# Antibody Fv mutants against a Fulvivirga HTH domain-containing protein

The target is an HTH domain-containing protein from Fulvivirga: MIIGRLLQLEDLIAEKSTGPLEELAEKMEMSIELTKAYIESLEELRDCKIDYSPEYSSFVFKTPC

Starting Fv, with each chain numbered sequentially: VH: QVQLQQSGPRLVRPSQTLSLTCAISGDSVSNGRSLWSWIRQSPSRGLEWLGRTFYYYPWHNYYAVSVKSRITVNPDTSRNQFTLQLNSVTPEDTALYYCARGIEGGPGEPDKYYWGQGTLVTVSS VL: QSALTQPASVSGSPGQSITISCTGTSSDFKNVPLASWYQQHPDKAPKVLLYDTSKRPSGVSSRFSGSKSGNTASLTISGLQAEDQADYHCSSIVSLKQEVFGGGTKLTVL

Modelled complex:
Amino acid sequence: MIIGRLLQLEDLIAEKSTGPLEELAEKMEMSIELTKAYIESLEELRDCKIDYSPEYSSFVFKTPC
Amino acid sequence: QVQLQQSGPRLVRPSQTLSLTCAISGDSVSNGRSLWSWIRQSPSRGLEWLGRTFYYYPWHNYYAVSVKSRITVNPDTSRNQFTLQLNSVTPEDTALYYCARGIEGGPGEPDKYYWGQGTLVTVSS
Amino acid sequence: QSALTQPASVSGSPGQSITISCTGTSSDFKNVPLASWYQQHPDKAPKVLLYDTSKRPSGVSSRFSGSKSGNTASLTISGLQAEDQADYHCSSIVSLKQEVFGGGTKLTVL
Repeated sequence: MIIGRLLQLEDLIAEKSTGPLEELAEKMEMSIELTKAYIESLEELRDCKIDYSPEYSSFVFKTPC
Repeated sequence: QVQLQQSGPRLVRPSQTLSLTCAISGDSVSNGRSLWSWIRQSPSRGLEWLGRTFYYYPWHNYYAVSVKSRITVNPDTSRNQFTLQLNSVTPEDTALYYCARGIEGGPGEPDKYYWGQGTLVTVSS
Repeated sequence: QSALTQPASVSGSPGQSITISCTGTSSDFKNVPLASWYQQHPDKAPKVLLYDTSKRPSGVSSRFSGSKSGNTASLTISGLQAEDQADYHCSSIVSLKQEVFGGGTKLTVL
């Protein structure tokens, strides 16, 4: 559940296929608030930044993780 | 089938370190989909999560705030086990200690959620 | 005191349905994270019954079902049987850094 959702999130971000936050939350079957918490956790676990890119309509890694 | 076998002393004196070991068979402690946790149970506090270690390249640990200053949970990949060390124990640390493996994944995966047999640890002079 | 509140005990007769509640005790649980439920017989380790609020692992009877409304998760046991007499614990993963348990509910089958 937790690790599986982290793996799903990391894969979607790496593929630049998350969509906006609302779509990502729906894909992950989580609230928007919990989805934000998972993004913050992934930033901490990977020591990298994750920002939304309008170009890709996706969250993306700001630096290589 | 995954099995968790606990070992360690059952009586610990106040101010000493409580050390428990959880040996794993049927899975690897470095399995990137598994969370390796310690949980304790007492009549007054019920079930209490203490902390976990897991491999999400690299290794990570998280500990409950109530014990964070005294706890260490370590994987041991060579022996395929993980350990609990709880320093400076008091009688309030008397409890039944469980190790547990949670697996996170798709539908049906929590049937791989396993608990060790439990170790009753008494902290007393 | 636990961040999740459960009734201390519930009882039912064979064949009946009973429901055990698990309620968040702070506003942090208002739009609550996914709940898990564990069954624990005397002198045994807990066994998972439900995860992600309502999902059953393989090997768990369909008599066990789960739901959520607001900050309350519920476990329903239908067709109550003598072997269902046990303690029931709810838990929730509030974040990656924290897991919390309810105080537990003792189910007696009369």

All structures and binding effects here are computed rather than measured.

## Heavy Tyr56Pro and light Asp52Glu

The binder with heavy Tyr56Pro and light Asp52Glu is predicted to underperform the template (the best design so far, here the starting Fv). Heavy Tyr56 lies against target Ile3, Leu6, Leu7, Leu42 and Leu45 and hydrogen-bonds to Glu10, Arg46 and the Leu6 backbone. Light Asp52 touches target Met1.

The mutant cannot be placed reliably on the target and is dropped. Losing the aromatic ring is a plausible cause, but neither mutation is tested alone.

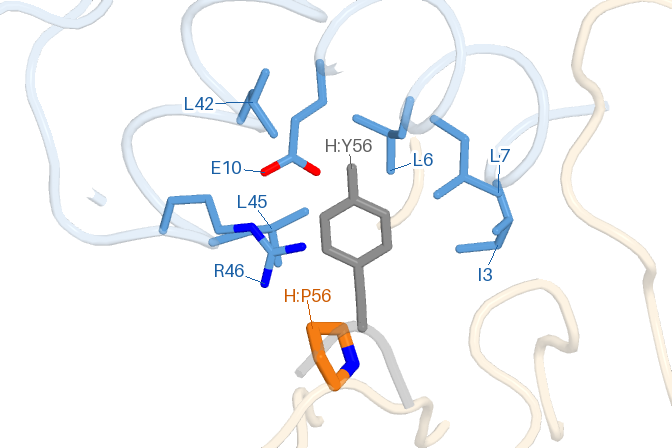
Heavy Tyr56Pro overlaid on the template's pose, with the old side chain gray, the new one orange, and target Ile3, Leu6, Leu7, Glu10 and their neighbors blue. Dashes in these pictures mark polar contacts in a single prediction; only those that persist from model to model count as bonds in the text.

## Heavy Tyr56Val and heavy Glu104Val

The predicted affinity of the heavy Tyr56Val, Glu104Val mutant sinks below the template's. Heavy Glu104 rests against target Met1, Ile2 and Ile3 and hydrogen-bonds to the backbone of Met1 and Ile2. A valine side chain offers neither those bonds nor tyrosine's reach, so either loss could matter. With no trustworthy pose, the new contacts are unknown, and the template stands.

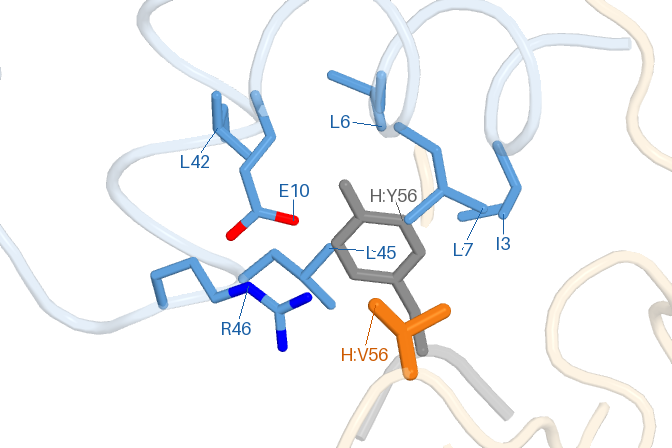
Heavy Tyr56Val with target Ile3, Leu6, Leu7, Glu10, Leu42, Leu45 and Arg46.

## Heavy Arg33Met

With heavy Arg33Met, the binder is expected to bind the target about as before. Arginine only grazes target Ile3, Gly4 and Leu7, while methionine settles against Ile3. This hydrophobic contact apparently adds little, and arginine stays.

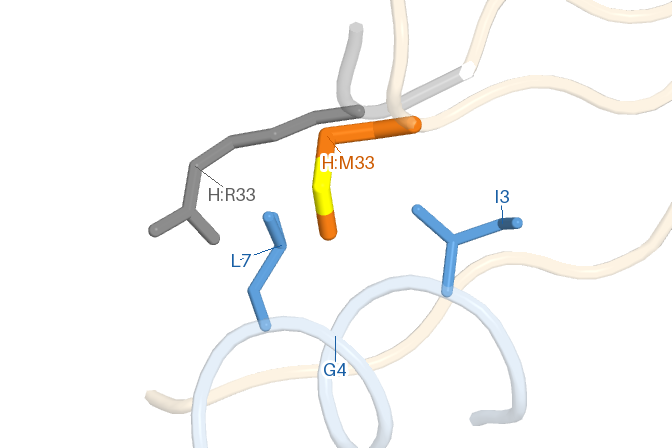
Heavy Arg33Met with target Ile3, Gly4 and Leu7.

## Heavy Leu35Glu and heavy Glu104Ser

The binder bearing heavy Leu35Glu and Glu104Ser outperforms the template in the predictions. Where heavy Leu35 touches target Ile3, glutamate meets Met1 and Ile2 and hydrogen-bonds to the backbone of Ile2 and Ile3. Heavy Ser104 gives up the old glutamate's bonds and only brushes the target.

The binder shifts, bringing heavy Arg52, Phe54 and Tyr113 against target Ile2, Leu6 and Met1, respectively, while the heavy Tyr56 and Tyr57 backbones release target Arg46. A carboxylate suits the exposed amides near a helix's start, and position 35 may present it better. Both mutations are carried forward, their separate effects unknown.

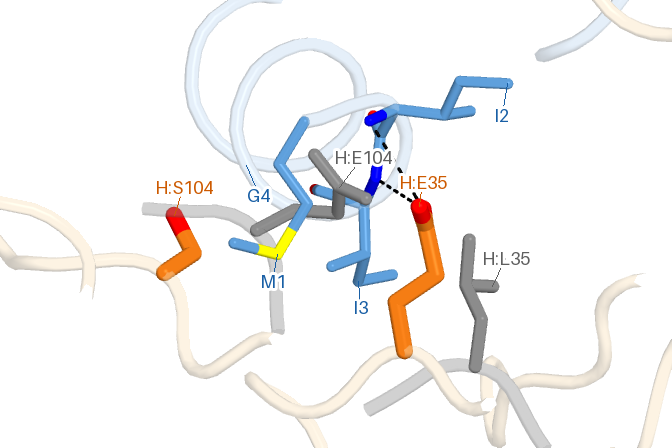
Heavy Leu35Glu and Glu104Ser with target Met1, Ile2, Ile3 and Gly4.

## Heavy Ser104Ile

The binder with heavy Ser104Ile is predicted to underperform the template by a wide margin. Isoleucine reaches target Ile3 and Leu7, where serine makes little contact, but the pose moves and heavy Glu35 loses its bonds to the target backbone. The branched side chain probably crowds the start of the helix and unseats the binder. Serine stays.

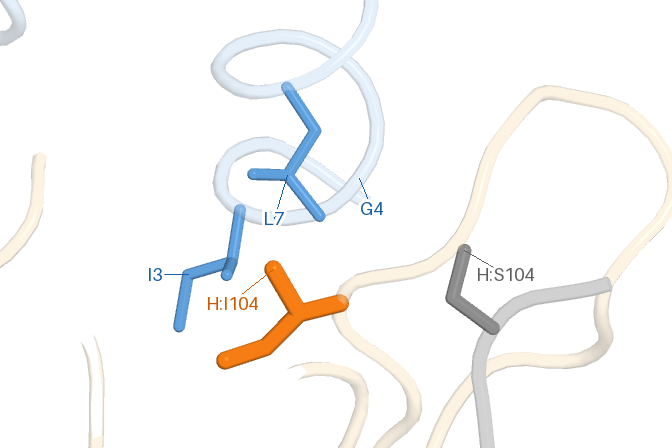
Heavy Ser104Ile with target Ile3, Gly4 and Leu7, the template overlaid on the mutant's pose.

## Heavy Tyr56His and light Leu96Phe

The computed affinity of the heavy Tyr56His, light Leu96Phe mutant stays roughly level with the template's. Histidine keeps the contact with target Ile3 and the hydrogen bond to Glu10 but loses Leu7, Leu42, Leu45 and Arg46. Light Phe96 retains target Ile2 and Tyr38 and exchanges Ala37 for Leu6 and Ser41. A gain at one site may offset a loss at the other, and neither mutation is kept.

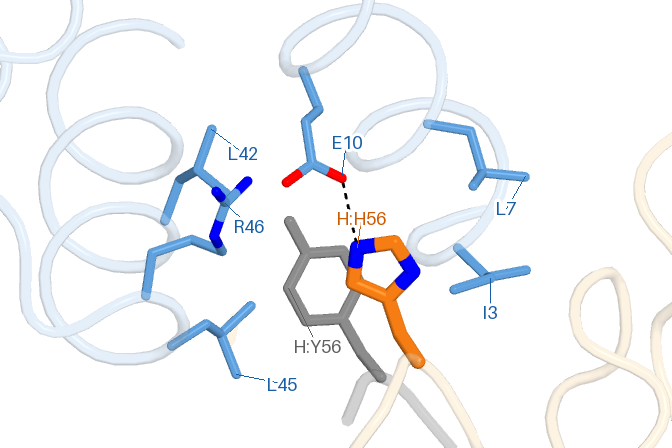
Heavy Tyr56His with target Ile3, Leu7, Glu10, Leu42, Leu45 and Arg46.

## Heavy Asp111His and light Asp52Pro

With heavy Asp111His and light Asp52Pro, the binder is expected to bind the target far less readily. Heavy 111 touches target Met1 either way. Proline, however, removes light Asp52's salt bridge to target Arg5, and the bridge from light Lys55 to target Glu29 also disappears. Lost charge pairing or a distorted loop could be responsible, though the histidine may contribute. Both mutations are dropped.

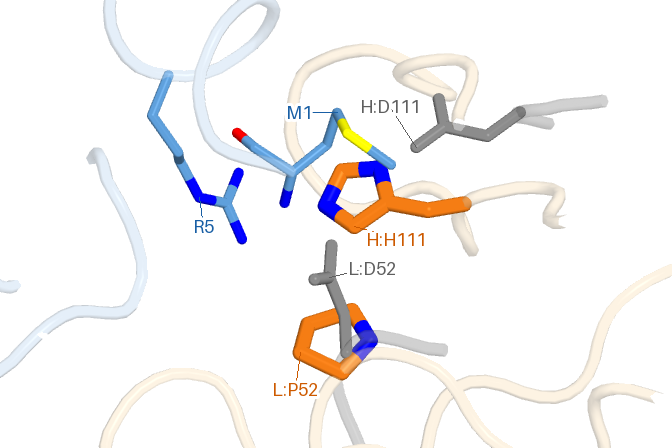
Light Asp52Pro and heavy Asp111His with target Met1 and Arg5.

## Heavy Lys112Phe and light Ile93Ala

The binder bearing heavy Lys112Phe and light Ile93Ala falls short of the template in predicted binding. Heavy Lys112 skims target Met1, and phenylalanine finds no lasting contact. Light Ala93 meets target Ile2, which the isoleucine does not steadily reach, but the binder repositions and heavy Glu35 loses target Met1 and its backbone bonds. The pair may disturb how the loops support the interface, and it is discarded.

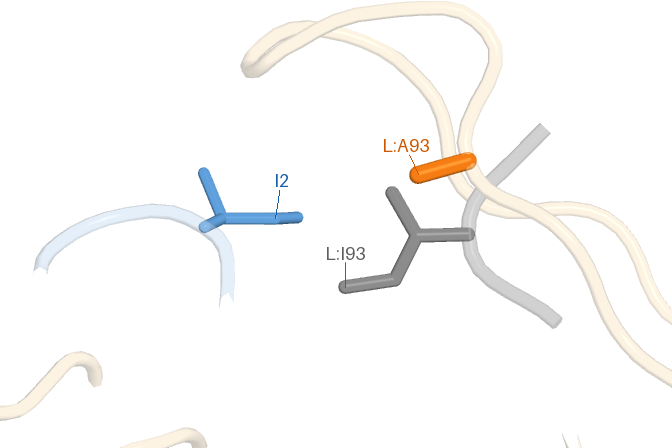
Light Ile93Ala with target Ile2.

## Heavy Tyr55Asn

The binder with heavy Tyr55Asn is predicted to roughly match the template. Tyrosine hardly reaches target Ile3, and asparagine has no stable partner. Nearby, heavy Tyr56 and Tyr57 regain hydrogen bonds to target Leu6 and Arg46, while light Lys55 loses its bridge to target Glu29. These changes seem to balance, and tyrosine stays.

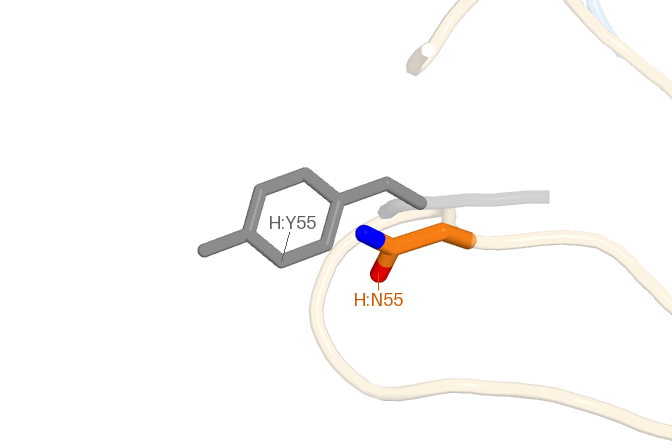
Heavy Tyr55Asn, with no target residue near enough to draw.

## Light Pro33Asp

The light Pro33Asp mutant's predicted affinity rises above the template's. Proline makes no consistent contact, whereas aspartate hydrogen-bonds to the side chain and backbone of target Ser31 and rests against target Leu34. Its neighbor, light Leu34, gains target Met30.

Target Ser31 lies in a loop just ahead of a helix, where a short hydrogen-bond acceptor plausibly adds an anchor. The mutation joins the template.

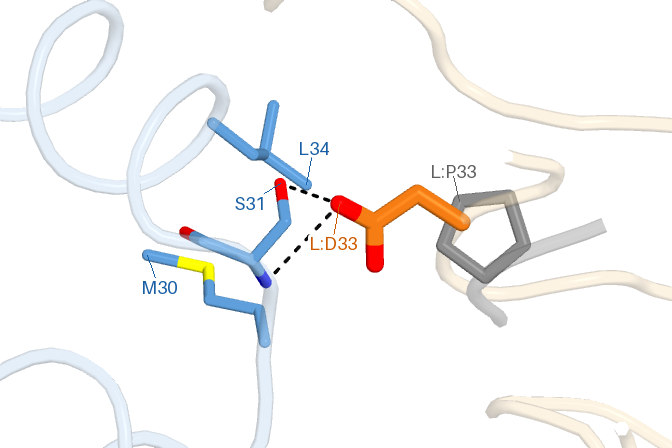
Light Pro33Asp with target Met30, Ser31 and Leu34.

## Heavy Glu35Val

With heavy Glu35Val, modelled binding remains much as before. Valine touches target Ile3 but gives up glutamate's bonds to the Ile2 and Ile3 backbone. Meanwhile, heavy Phe54 gains target Ile3, and heavy Tyr56 and Tyr57 hydrogen-bond to target Leu6 and Arg46. Glutamate stays, although its bonds appear replaceable in this template.

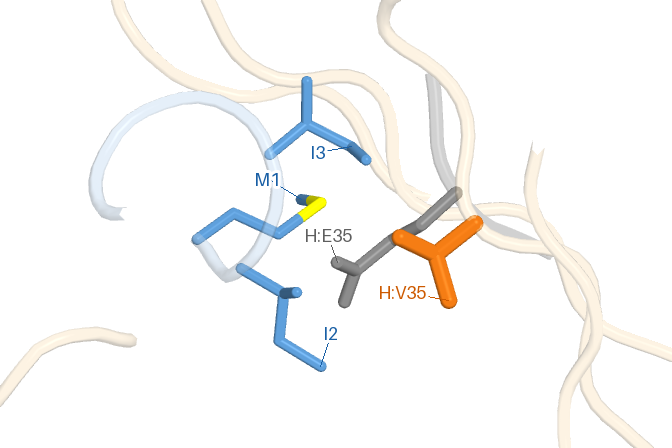
Heavy Glu35Val with target Met1, Ile2 and Ile3.

## Light Leu96Pro

The binder bearing light Leu96Pro is computed to outperform the template. Proline keeps leucine's contacts with target Ile2, Ala37, Tyr38 and Ser41 but loses Leu6. Heavy Tyr56 gains a hydrogen bond to the target Leu6 backbone, and heavy Tyr62 reaches target Ile2. The compact ring may stiffen the light chain's third binding loop while covering much the same surface. Proline is carried forward.

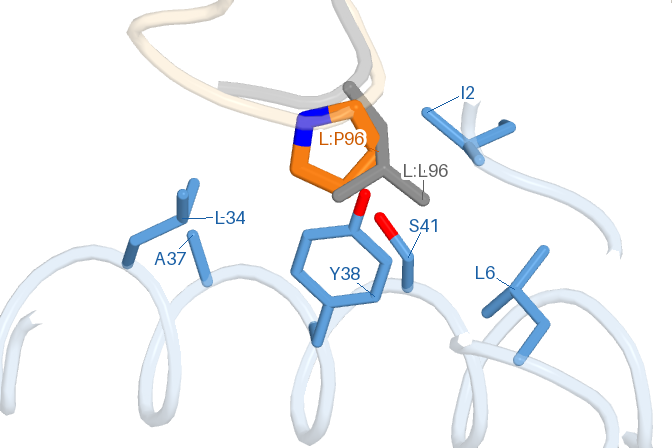
Light Leu96Pro with target Ile2, Leu6, Leu34, Ala37, Tyr38 and Ser41.

## Heavy Pro58Gly and heavy Ile103Tyr

The binder with heavy Pro58Gly and Ile103Tyr is predicted to outbind the template. Their own contacts do not explain this: before and after, heavy 58 has no persistent partner and heavy 103 only grazes target Met1.

Heavy Tyr57, however, gains hydrogen bonds to target Glu10 and Arg46, while heavy Tyr56 loses its bond to target Leu6. Glycine may free the loop to turn the adjacent tyrosine toward the target, but its effect is not isolated. Both mutations enter the template.

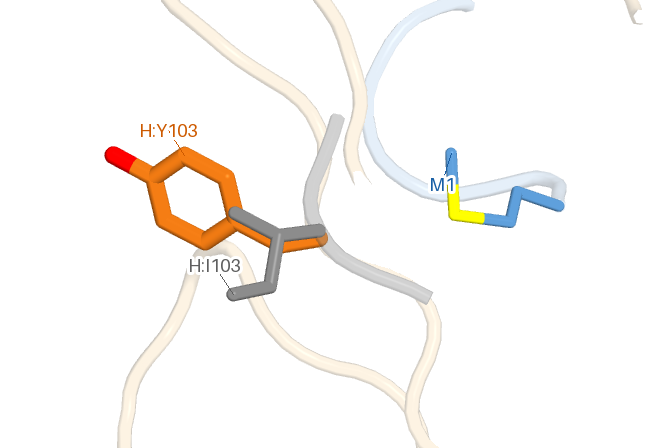
Heavy Ile103Tyr with target Met1.

## Heavy Arg52Glu

The heavy Arg52Glu mutant's expected affinity stays about level with the template's. Arginine lies against target Ile2, while glutamate hydrogen-bonds to the Met1 backbone. Heavy Phe54 gains target Met1 but loses Ile2, and heavy Glu35 loses its bond to target Ile2. The charge reversal seems merely to redistribute contacts, so arginine stays.

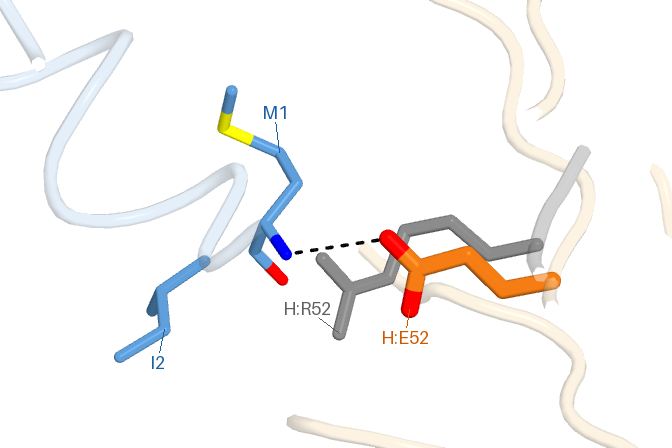
Heavy Arg52Glu with target Met1 and Ile2.

## Heavy Asp111Tyr and light Asp33Val

With heavy Asp111Tyr and light Asp33Val, the binder is predicted to bind about as readily as before. Tyrosine keeps target Met1 and adds Gly4. Valine forfeits the hydrogen bonds to target Ser31, and heavy Tyr57 loses target Glu10. Added packing may compensate for the polar losses, so this does not show that light Asp33 is dispensable. Neither mutation is kept.

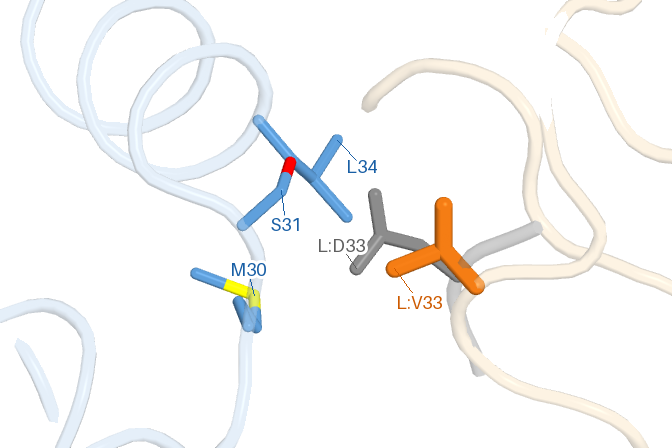
Light Asp33Val with target Met30, Ser31 and Leu34.

## The resulting Fv

The best design carries heavy Leu35Glu, Pro58Gly, Ile103Tyr and Glu104Ser with light Pro33Asp and Leu96Pro. Its predicted binding is far better than the starting Fv's.

Sequence: VH: QVQLQQSGPRLVRPSQTLSLTCAISGDSVSNGRSEWSWIRQSPSRGLEWLGRTFYYYGWHNYYAVSVKSRITVNPDTSRNQFTLQLNSVTPEDTALYYCARGYSGGPGEPDKYYWGQGTLVTVSS VL: QSALTQPASVSGSPGQSITISCTGTSSDFKNVDLASWYQQHPDKAPKVLLYDTSKRPSGVSSRFSGSKSGNTASLTISGLQAEDQADYHCSSIVSPKQEVFGGGTKLTVL

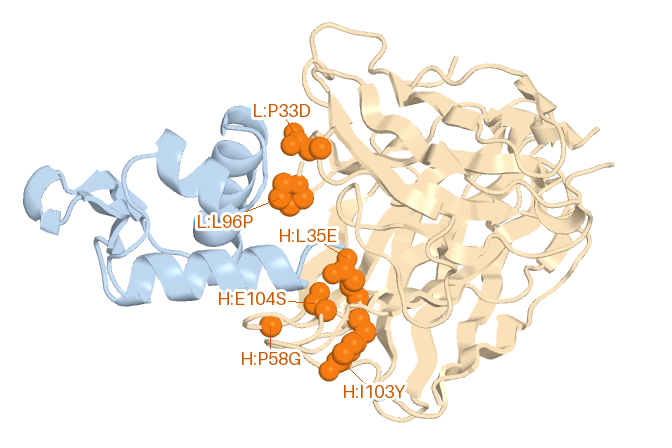
The final complex, with the target pale blue, the binder pale orange and side chains that differ from the start as orange spheres.

## What the target wants from a binder

The predictions favor a close fit around target Met1, Ile2 and Ile3, supplied by heavy Glu35, Arg52, Phe54, Tyr62, Asp111 and Tyr113. Glutamate at heavy 35 paired with a small serine at heavy 104 does well, though valine at heavy 35 is comparable in a later template.

On the target patch of Leu6, Leu7, Leu42 and Leu45, they favor an aromatic residue at heavy 56 that can also hydrogen-bond to target Glu10. Heavy Tyr57 adds bonds to target Glu10 and Arg46 when heavy Gly58 and Tyr103 are present.

In the light chain, the favored design has a short acceptor, Asp33, facing target Ser31 and a compact Pro96 against target Ala37 and Tyr38. Light Asp52 and Lys97 pair with the opposite charges of target Arg5 and Glu44.

The predictions argue most directly against isoleucine at heavy 104, despite the contacts it adds. Proline or valine at heavy 56, proline at light 52, and heavy Phe112 with light Ala93 also look worth avoiding, although that evidence comes only from double mutants.